Mutational analysis of a minibinder against a phosphoribosyl transferase domain protein

Target, a phosphoribosyl transferase domain protein from Pseudomonadota: MAETATALAQGVFEAWLAAHPTTPALYLHTSRLRVKGADICPFEESHSHAAQQWLHLPAECRLLNAAQSLVLIDDELSTGNTFRALASALRPQLPALRTTHWLSLTDFSPPAAARDVQRHSLLRGRWHYEATAAVPPVASMQESPITIADSGFGRLGIRQAVRLDSAAWAETDDIGAGARVLVLGTGEFIHPPAVFARELAARSGADVYLQSSSRSPALPWGALPHKRSFADPYDAGVPYYLYNLATPDAYDHIFICHEHPANAALRETAATLDARLLHLRAKRDKT

Starting binder, 86 residues: GEDVEFDLNQLPIKINGDNSFADQFDGELFDDDGDKNSPINVRYFEDDELLATTPLQIKSVDKSDPDHPIIDLVDIFGNKFRLELD

A model of the two together, with the target as the first chain:
Amino acid sequence: MAETATALAQGVFEAWLAAHPTTPALYLHTSRLRVKGADICPFEESHSHAAQQWLHLPAECRLLNAAQSLVLIDDELSTGNTFRALASALRPQLPALRTTHWLSLTDFSPPAAARDVQRHSLLRGRWHYEATAAVPPVASMQESPITIADSGFGRLGIRQAVRLDSAAWAETDDIGAGARVLVLGTGEFIHPPAVFARELAARSGADVYLQSSSRSPALPWGALPHKRSFADPYDAGVPYYLYNLATPDAYDHIFICHEHPANAALRETAATLDARLLHLRAKRDKT
Amino acid sequence: GEDVEFDLNQLPIKINGDNSFADQFDGELFDDDGDKNSPINVRYFEDDELLATTPLQIKSVDKSDPDHPIIDLVDIFGNKFRLELD
Repeated sequence: MAETATALAQGVFEAWLAAHPTTPALYLHTSRLRVKGADICPFEESHSHAAQQWLHLPAECRLLNAAQSLVLIDDELSTGNTFRALASALRPQLPALRTTHWLSLTDFSPPAAARDVQRHSLLRGRWHYEATAAVPPVASMQESPITIADSGFGRLGIRQAVRLDSAAWAETDDIGAGARVLVLGTGEFIHPPAVFARELAARSGADVYLQSSSRSPALPWGALPHKRSFADPYDAGVPYYLYNLATPDAYDHIFICHEHPANAALRETAATLDARLLHLRAKRDKT
Repeated sequence: GEDVEFDLNQLPIKINGDNSFADQFDGELFDDDGDKNSPINVRYFEDDELLATTPLQIKSVDKSDPDHPIIDLVDIFGNKFRLELD
């Protein structure tokens, strides 16, 4: 699934590849953005007002035709409707499929939601809602579909763990042990910033923190006291926010990671936060 | 209607070079530390349009059955939420 779920899903993919280095595998994630020149797998959810997502097909999908296992990954599972819709859309591409798995951090779905699949989660449970107060309206979130170029990080499929072009580390020698560093993902670009952060921590001995901008327009209150505007890296007219940063001087260094050339909004946000922009590119050493 | 949303983008995650996302979620998410930012929100809808998103603040954690904790939460509007863990 898109956004935060891509970091979870690619982490699972990396672990799978490490444990099964000779087994072919394909990682693919959905996107709220259309990829230029890519075909889409038709994908229909039962809820018409959910934020729209697209599943793009790789140009040649021999691994899809041979796949015997399908693993669907999201950070939270509430009804299972999205997983069922995605599995249904993929079925014509998966003639050899034998097993389906649902993976999540949290699974709050009803027990009957997926009787014919294997489910795996860190936490299971049930929510109970006791709504007792009227909820006043706030500004609505708008989302416009736009077309982007592929950046090579999973929208059109990858077969290997993400590796970054070495230019990503070219000017990080000033990061010393004990420094506090914030690495920020932008838009849907979340797992490659995590790869950068992980290797920076290993190389430098700094205290590296990973966070990403959010499209969620949460009211700052209680457990979430700080909210600021953040750049839309795609120029799609979508508001983004950064939470939990009272002042940028809480960190010695801030990096803002982006998958396409920086736009004006990213440059303005970097100036406001006294942050460095990093255009992270996939290593071109393809297999 | 309404639903609960985990937005992990609301919180910084310290990287240790191993299993950053899975490890962060295991075991410590529902501590009763009142100064800890929470990734848990509720979204309110009317006619499938989003009206509001608000964080949930943990009010209590009942671990009398340690295999099935019960967490009580509240939002800014005074609405009450309960999570029963398996």

In the starting complex, the binder's last strand paired with the target's R124–E130 stretch, and binder I13 and I15 paired with target L210 and V208. The binder's third strand bonded to the target backbone at V138 and L219, while several nonpolar binder side chains gathered around target W127. All structures and effects came from computed predictions, and none was measured. Each variant was built on and compared with the parent sequence, meaning the best design up to that point.

Variant 1. The interface after N9→S + G17→D + L51→D + V74→T was predicted to be about as stable as before. Binder S9 gave up the asparagine's hydrogen bonds to target T4, Q211 and S213 and rested against target L224. Binder D51 still lay against target P137 and extended its backbone pairing from target V138 to A139, suggesting that this pairing did not require leucine. Binder D17 and T74 contributed little direct contact. The parent sequence was retained.

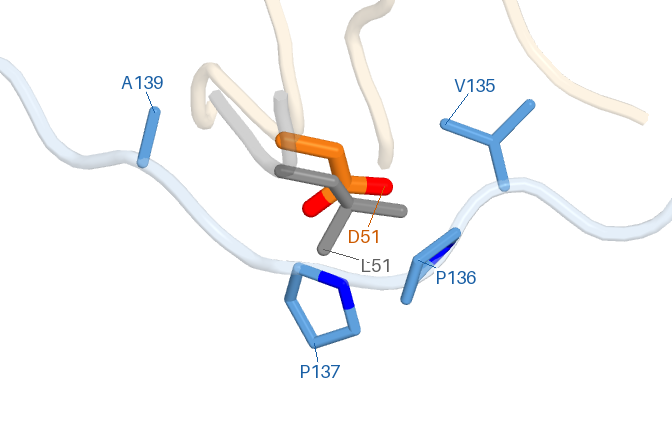
Binder L51→D beside target V135, P136, P137 and A139, with the old side chain gray, the new one orange and target residues blue. Dashes in these pictures mark polar contacts in a single prediction; a bond that most other predictions lack is treated as absent in the text.

Variant 2. With D7→E + T53→I + I76→A, the binder was expected to hold the target much as before. The longer acid at binder position 7 hydrogen-bonded to target S216 instead of S214. In the third strand, binder I53 kept the backbone pairing with target L219 and the contacts with P217 and A218, and also reached S216. Binder A76 still met target W221 despite its smaller size. None of the mutations was carried forward.

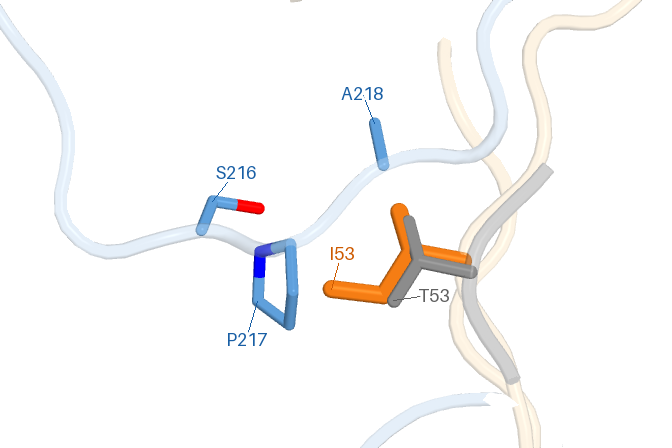
Binder T53→I beside target S216, P217 and A218.

Variant 3. Predicted affinity for V4→I + Q10→L + L11→E + I15→F showed no real departure from the parent sequence. Binder F15 kept its place against target A197, R198 and L210 and added A194, so this site appeared to have room for a ring. Elsewhere, binder I4 kept target Y129 but lost W127, binder L10 lost target L224 and Y243, and binder E11 remained peripheral. Gains and losses may have cancelled, and the parent sequence stood.

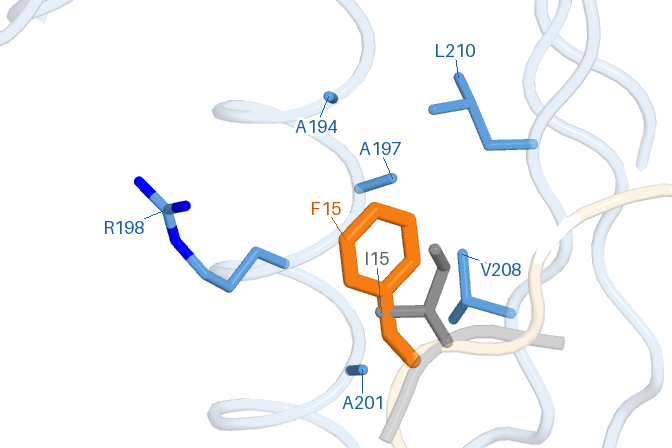
Binder I15→F among target A194, A197, R198, A201, V208 and L210.

Variant 4. When S38→W + P55→M + F77→I + K80→N were introduced, modelled affinity fell. Binder W38 and N80 lost the backbone hydrogen bonds that their predecessors had made with target A223 and E130, respectively. Binder M55 exchanged target W221 for A223, whereas binder I77 preserved the contacts with target V135 and P136. The lost backbone pairing was a plausible cause, although no mutation was tested alone. The variant was discarded.

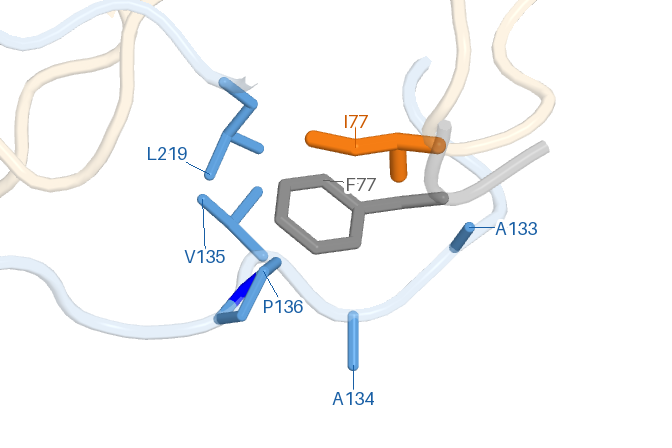
Binder F77→I beside the target's A133–P136 loop and L219.

Variant 5. On this prediction, P12→L + I15→V + I76→A made binding weaker. Binder L12 stayed against target Y209 but traded N244 for Q211. The shorter binder V15 kept its backbone pairing with target V208 but no longer reached L210. Binder A76 still touched target W221, as it had in variant 2 without a net penalty. Suspicion therefore fell on the loop, through lost proline rigidity or reduced bulk at position 15. The parent sequence was kept.

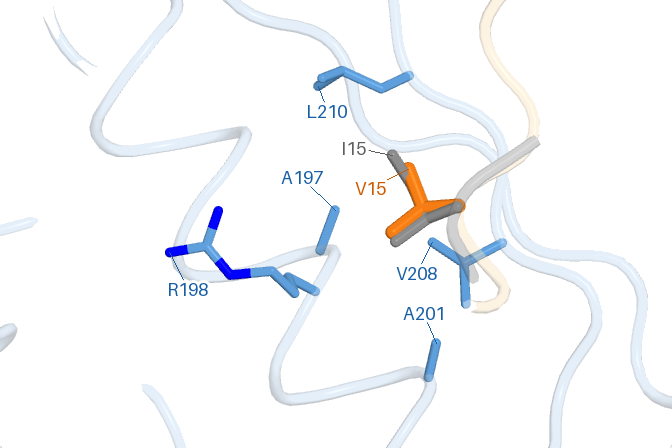
Binder I15→V among target A197, R198, A201, V208 and L210.

Variant 6. Once L11→N + K36→W + Y44→M + T53→L were in the sequence, computed affinity was far lower. Binder N11 gained a hydrogen bond to target N244, but binder M44 only grazed target V135, which the tyrosine had covered. Binder L53 gained target S216 and lost P217, and binder W36 found no stable partner. Leucine lacks the β-branching that favors strands, which may have mattered, but the contacts did not explain so large a drop. Nothing was adopted.

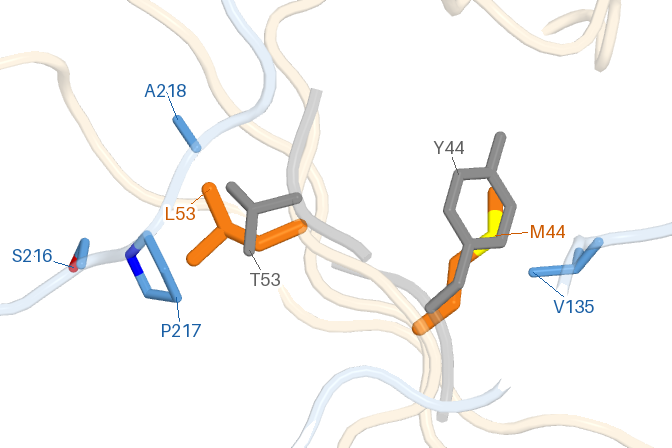
Binder T53→L and Y44→M with target V135, S216, P217 and A218.

Variant 7. The interface after V4→F + F6→Y + Q10→D + G17→D was modelled as roughly equal in stability to that of the parent sequence. Binder Y6 kept the phenylalanine's neighbors and added hydrogen bonds to target L77, T106 and F108. Binder F4 remained against target W127 and Y129, while binder D17 had no lasting contact. Binder D10 hydrogen-bonded to target Q211 and S214, but binder D7 lost its own bond to that serine. The added polar contacts brought no net predicted benefit, and the parent sequence remained.

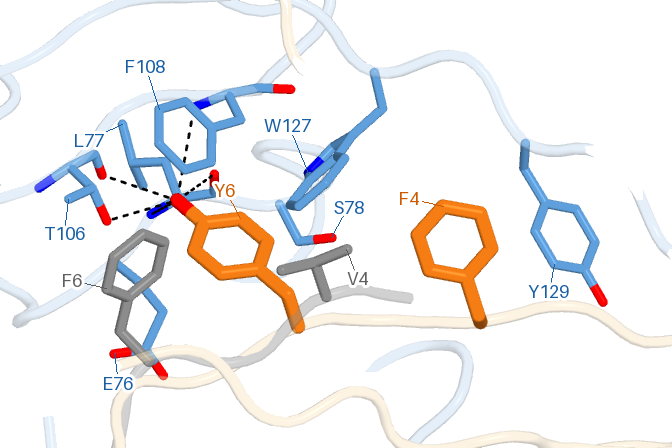
Binder F6→Y and V4→F near target E76, T106, F108, W127 and Y129, with the old binder overlaid on the new pose.

Variant 8. With K14→R + L51→V + N79→I + L83→E, the binder was expected to bind far more loosely. No reliable complex was obtained, so only the former contacts could be interpreted. Binder L83 had sat against target F108 and W127, where a charged glutamate would probably be costly. Binder N79 had hydrogen-bonded to the backbone of target T132 and A133, which an isoleucine side chain cannot do. Arginine could in principle have kept binder K14's salt bridge to target D207, and valine the backbone pairing of binder L51. The set was rejected.

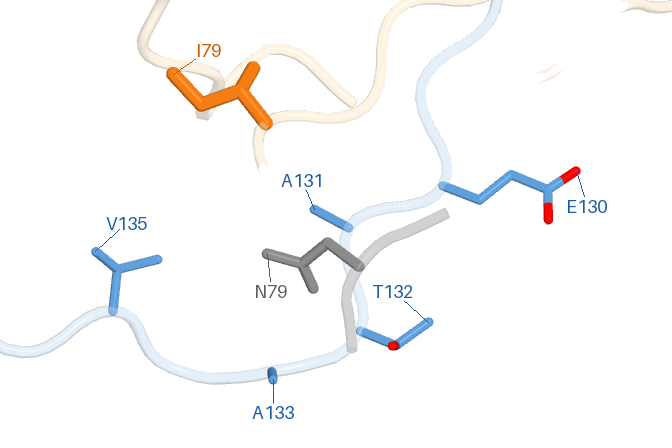
Binder N79→I near target E130, A131, T132, A133 and V135, with the variant overlaid on the earlier pose.

Variant 9. Predicted affinity for A22→K + F77→M + E84→A declined from that of the parent sequence. Binder A84 kept its backbone pairing with target R126 but lost the salt bridge to that arginine and the hydrogen bond to target H128. Binder M77 retained target P136 but lost V135, and binder K22 made no persistent contact. Removing an acid from beside a basic target residue was the most evident explanation, though it was not isolated. The parent sequence was unchanged.

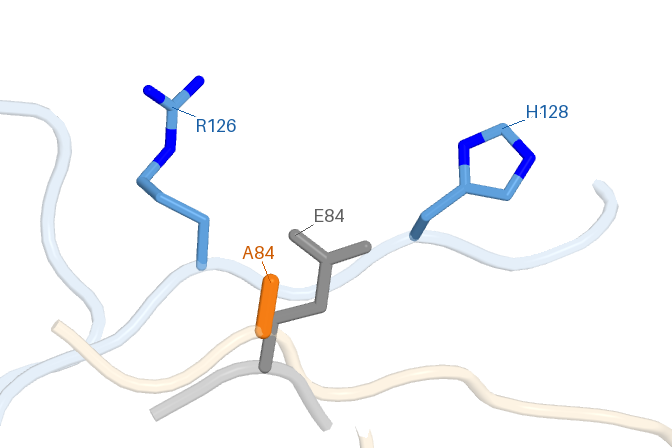
Binder E84→A beside target R126 and H128.

Variant 10. When V4→F + Q57→E + D75→L were introduced, modelled affinity fell sharply. Binder F4 touched target Y129 but not W127, and nearby binder F6 lost target F108 and its hydrogen bond to target E76. Binder E57 still met target W221, which binder L75 only brushed. Because V4→F had been tolerated in variant 7, the other mutations or their combination with it were implicated, but the contacts did not account for the size of the loss. The variant was not pursued.

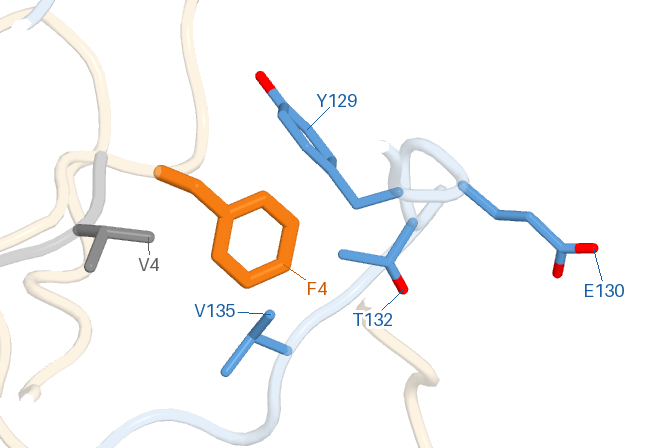
Binder V4→F near target Y129, E130, T132 and V135, with the old binder overlaid on the new pose.

Variant 11. On this prediction, F6→Y + F21→E + D23→Q + Q57→K made binding stronger. Binder K57 lay along target W221 and reached G222, an arrangement that could suit a long, cationic side chain beside an aromatic ring. Binder Y6 retained only target W127, unlike in variant 7, while binder D3 and E5 came against target H49. Binder E21 gave up the phenylalanine's contacts with target A7 and L210, and binder Q23 stayed off the interface. The contacts did not single out a cause. All four mutations entered the new parent sequence.

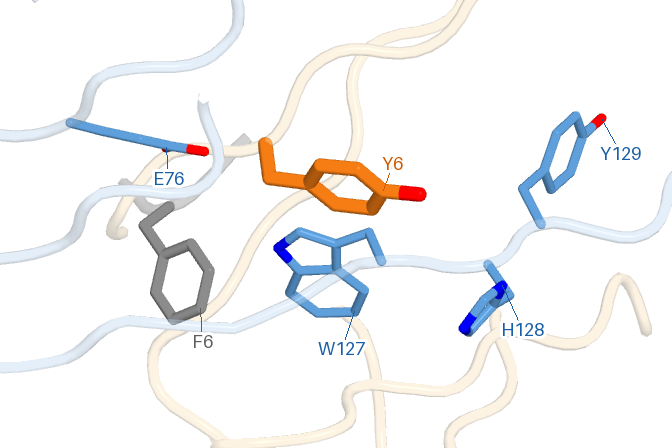
Binder F6→Y near target E76, W127, H128 and Y129, with the old binder overlaid on the new pose.

Variant 12. Once L51→V + A52→G + F81→M were in the sequence, computed affinity was lower. Binder V51 kept its backbone pairing with target V138 but lost that with A139, along with the leucine's contacts to V135 and P137. Binder G52 remained marginal and may have made the strand more flexible. Binder M81 still met target W127 and Y129, though without a ring of its own, and binder N79 lost its bond to target T132. The variant 11 sequence remained the parent.

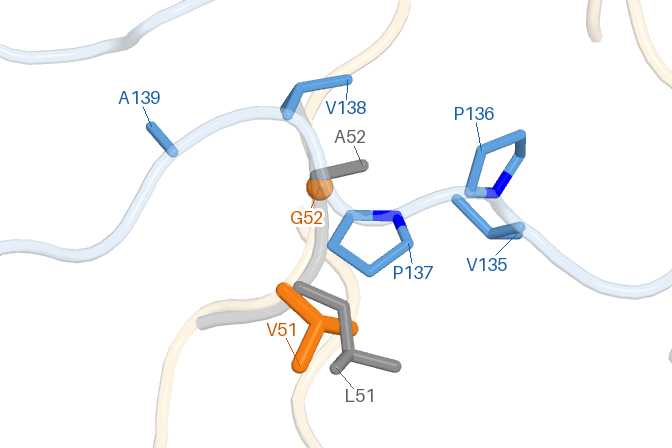
Binder L51→V and A52→G along the target's V135–A139 loop.

Variant 13. The interface after D26→I + F30→L + T53→I was predicted to be more stable. Binder I53 kept its pairing with target L219 and widened its contact from A218 to include S216 and P217, consistent with a nonpolar, β-branched residue suiting this strand. Binder positions 26 and 30 had no regular target contact before or after, but neighboring F25 gained target L105 and T106. T53→I had brought no net gain in variant 2, so it could not be credited alone. All three mutations were carried forward.

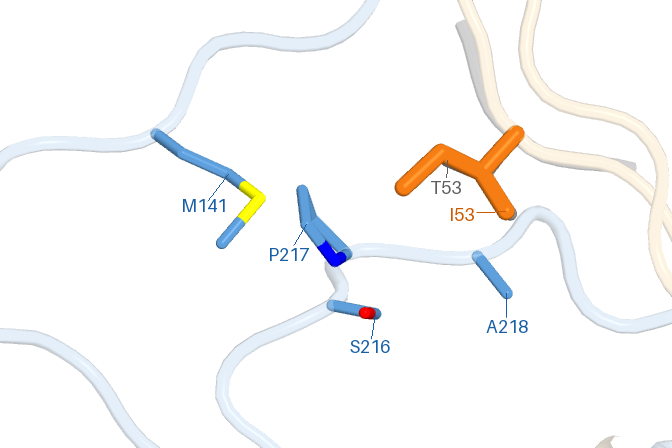
Binder T53→I near target M141, S216, P217 and A218.

Variant 14. With I40→R + L51→N + I76→L + L83→F, the binder was expected to bind much more loosely. The complex could not be modelled with confidence. In the parent sequence, binder I40 and L83 both touched target W127, so a charge at one and a bulkier ring at the other may have disrupted that cluster. Binder L51 had met target V135 and P137, and binder I76 target W221. These two seemed less likely causes, since aspartate and alanine, respectively, had been tolerated there earlier. The parent sequence was retained.

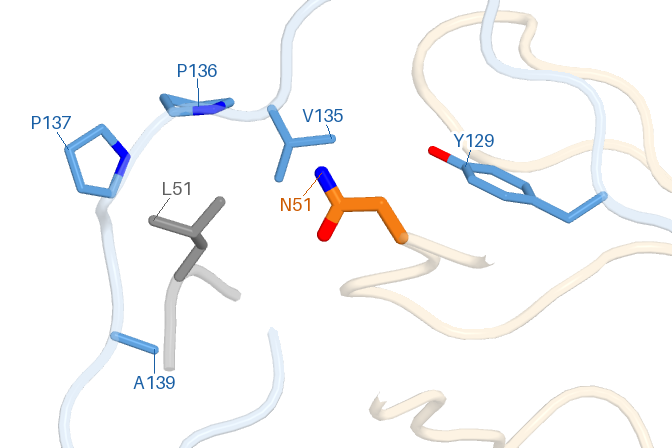
Binder L51→N near target Y129, V135, P136, P137 and A139, with the variant overlaid on the earlier pose.

The best design overall was variant 13, which carried F6→Y + F21→E + D23→Q + D26→I + F30→L + T53→I + Q57→K. Its interface was confidently modelled, and it was predicted to bind better than the starting binder.

Final binder: GEDVEYDLNQLPIKINGDNSEAQQFIGELLDDDGDKNSPINVRYFEDDELLAITPLKIKSVDKSDPDHPIIDLVDIFGNKFRLELD

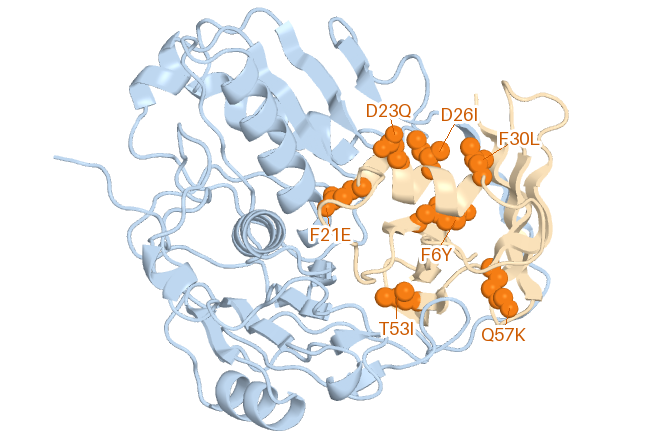
The whole final complex, with the target pale blue, the binder pale orange and side chains that differ from the start as orange spheres.

The predictions favored a binder that preserved backbone pairing with target R124–E130, V208 and L210, V138 and A139, and L219, supported by nonpolar side chains. Binder Y6, I40, L56, L73, F81 and L83 surrounded target W127, and binder Y44, L51 and F77 covered the target's V135–P137 loop. Binder position 15 accommodated isoleucine or phenylalanine against target A197, R198 and L210. The best design also placed I53 against target S216–A218 and K57 beside target W221. Its polar anchors included binder E84 with target R126 and H128, binder K14 with target D207, and binder N79 with the backbone of target T132 and A133.

Because mutations were always combined, the cautions were inferences. The predictions argued against charges at binder positions 40 and 83, removal of the acid at 84 or the amide at 79, and smaller residues at 15, 44 and 52. They also disfavored changes that cost backbone pairing, and extra hydrogen bonds alone did not ensure a predicted gain.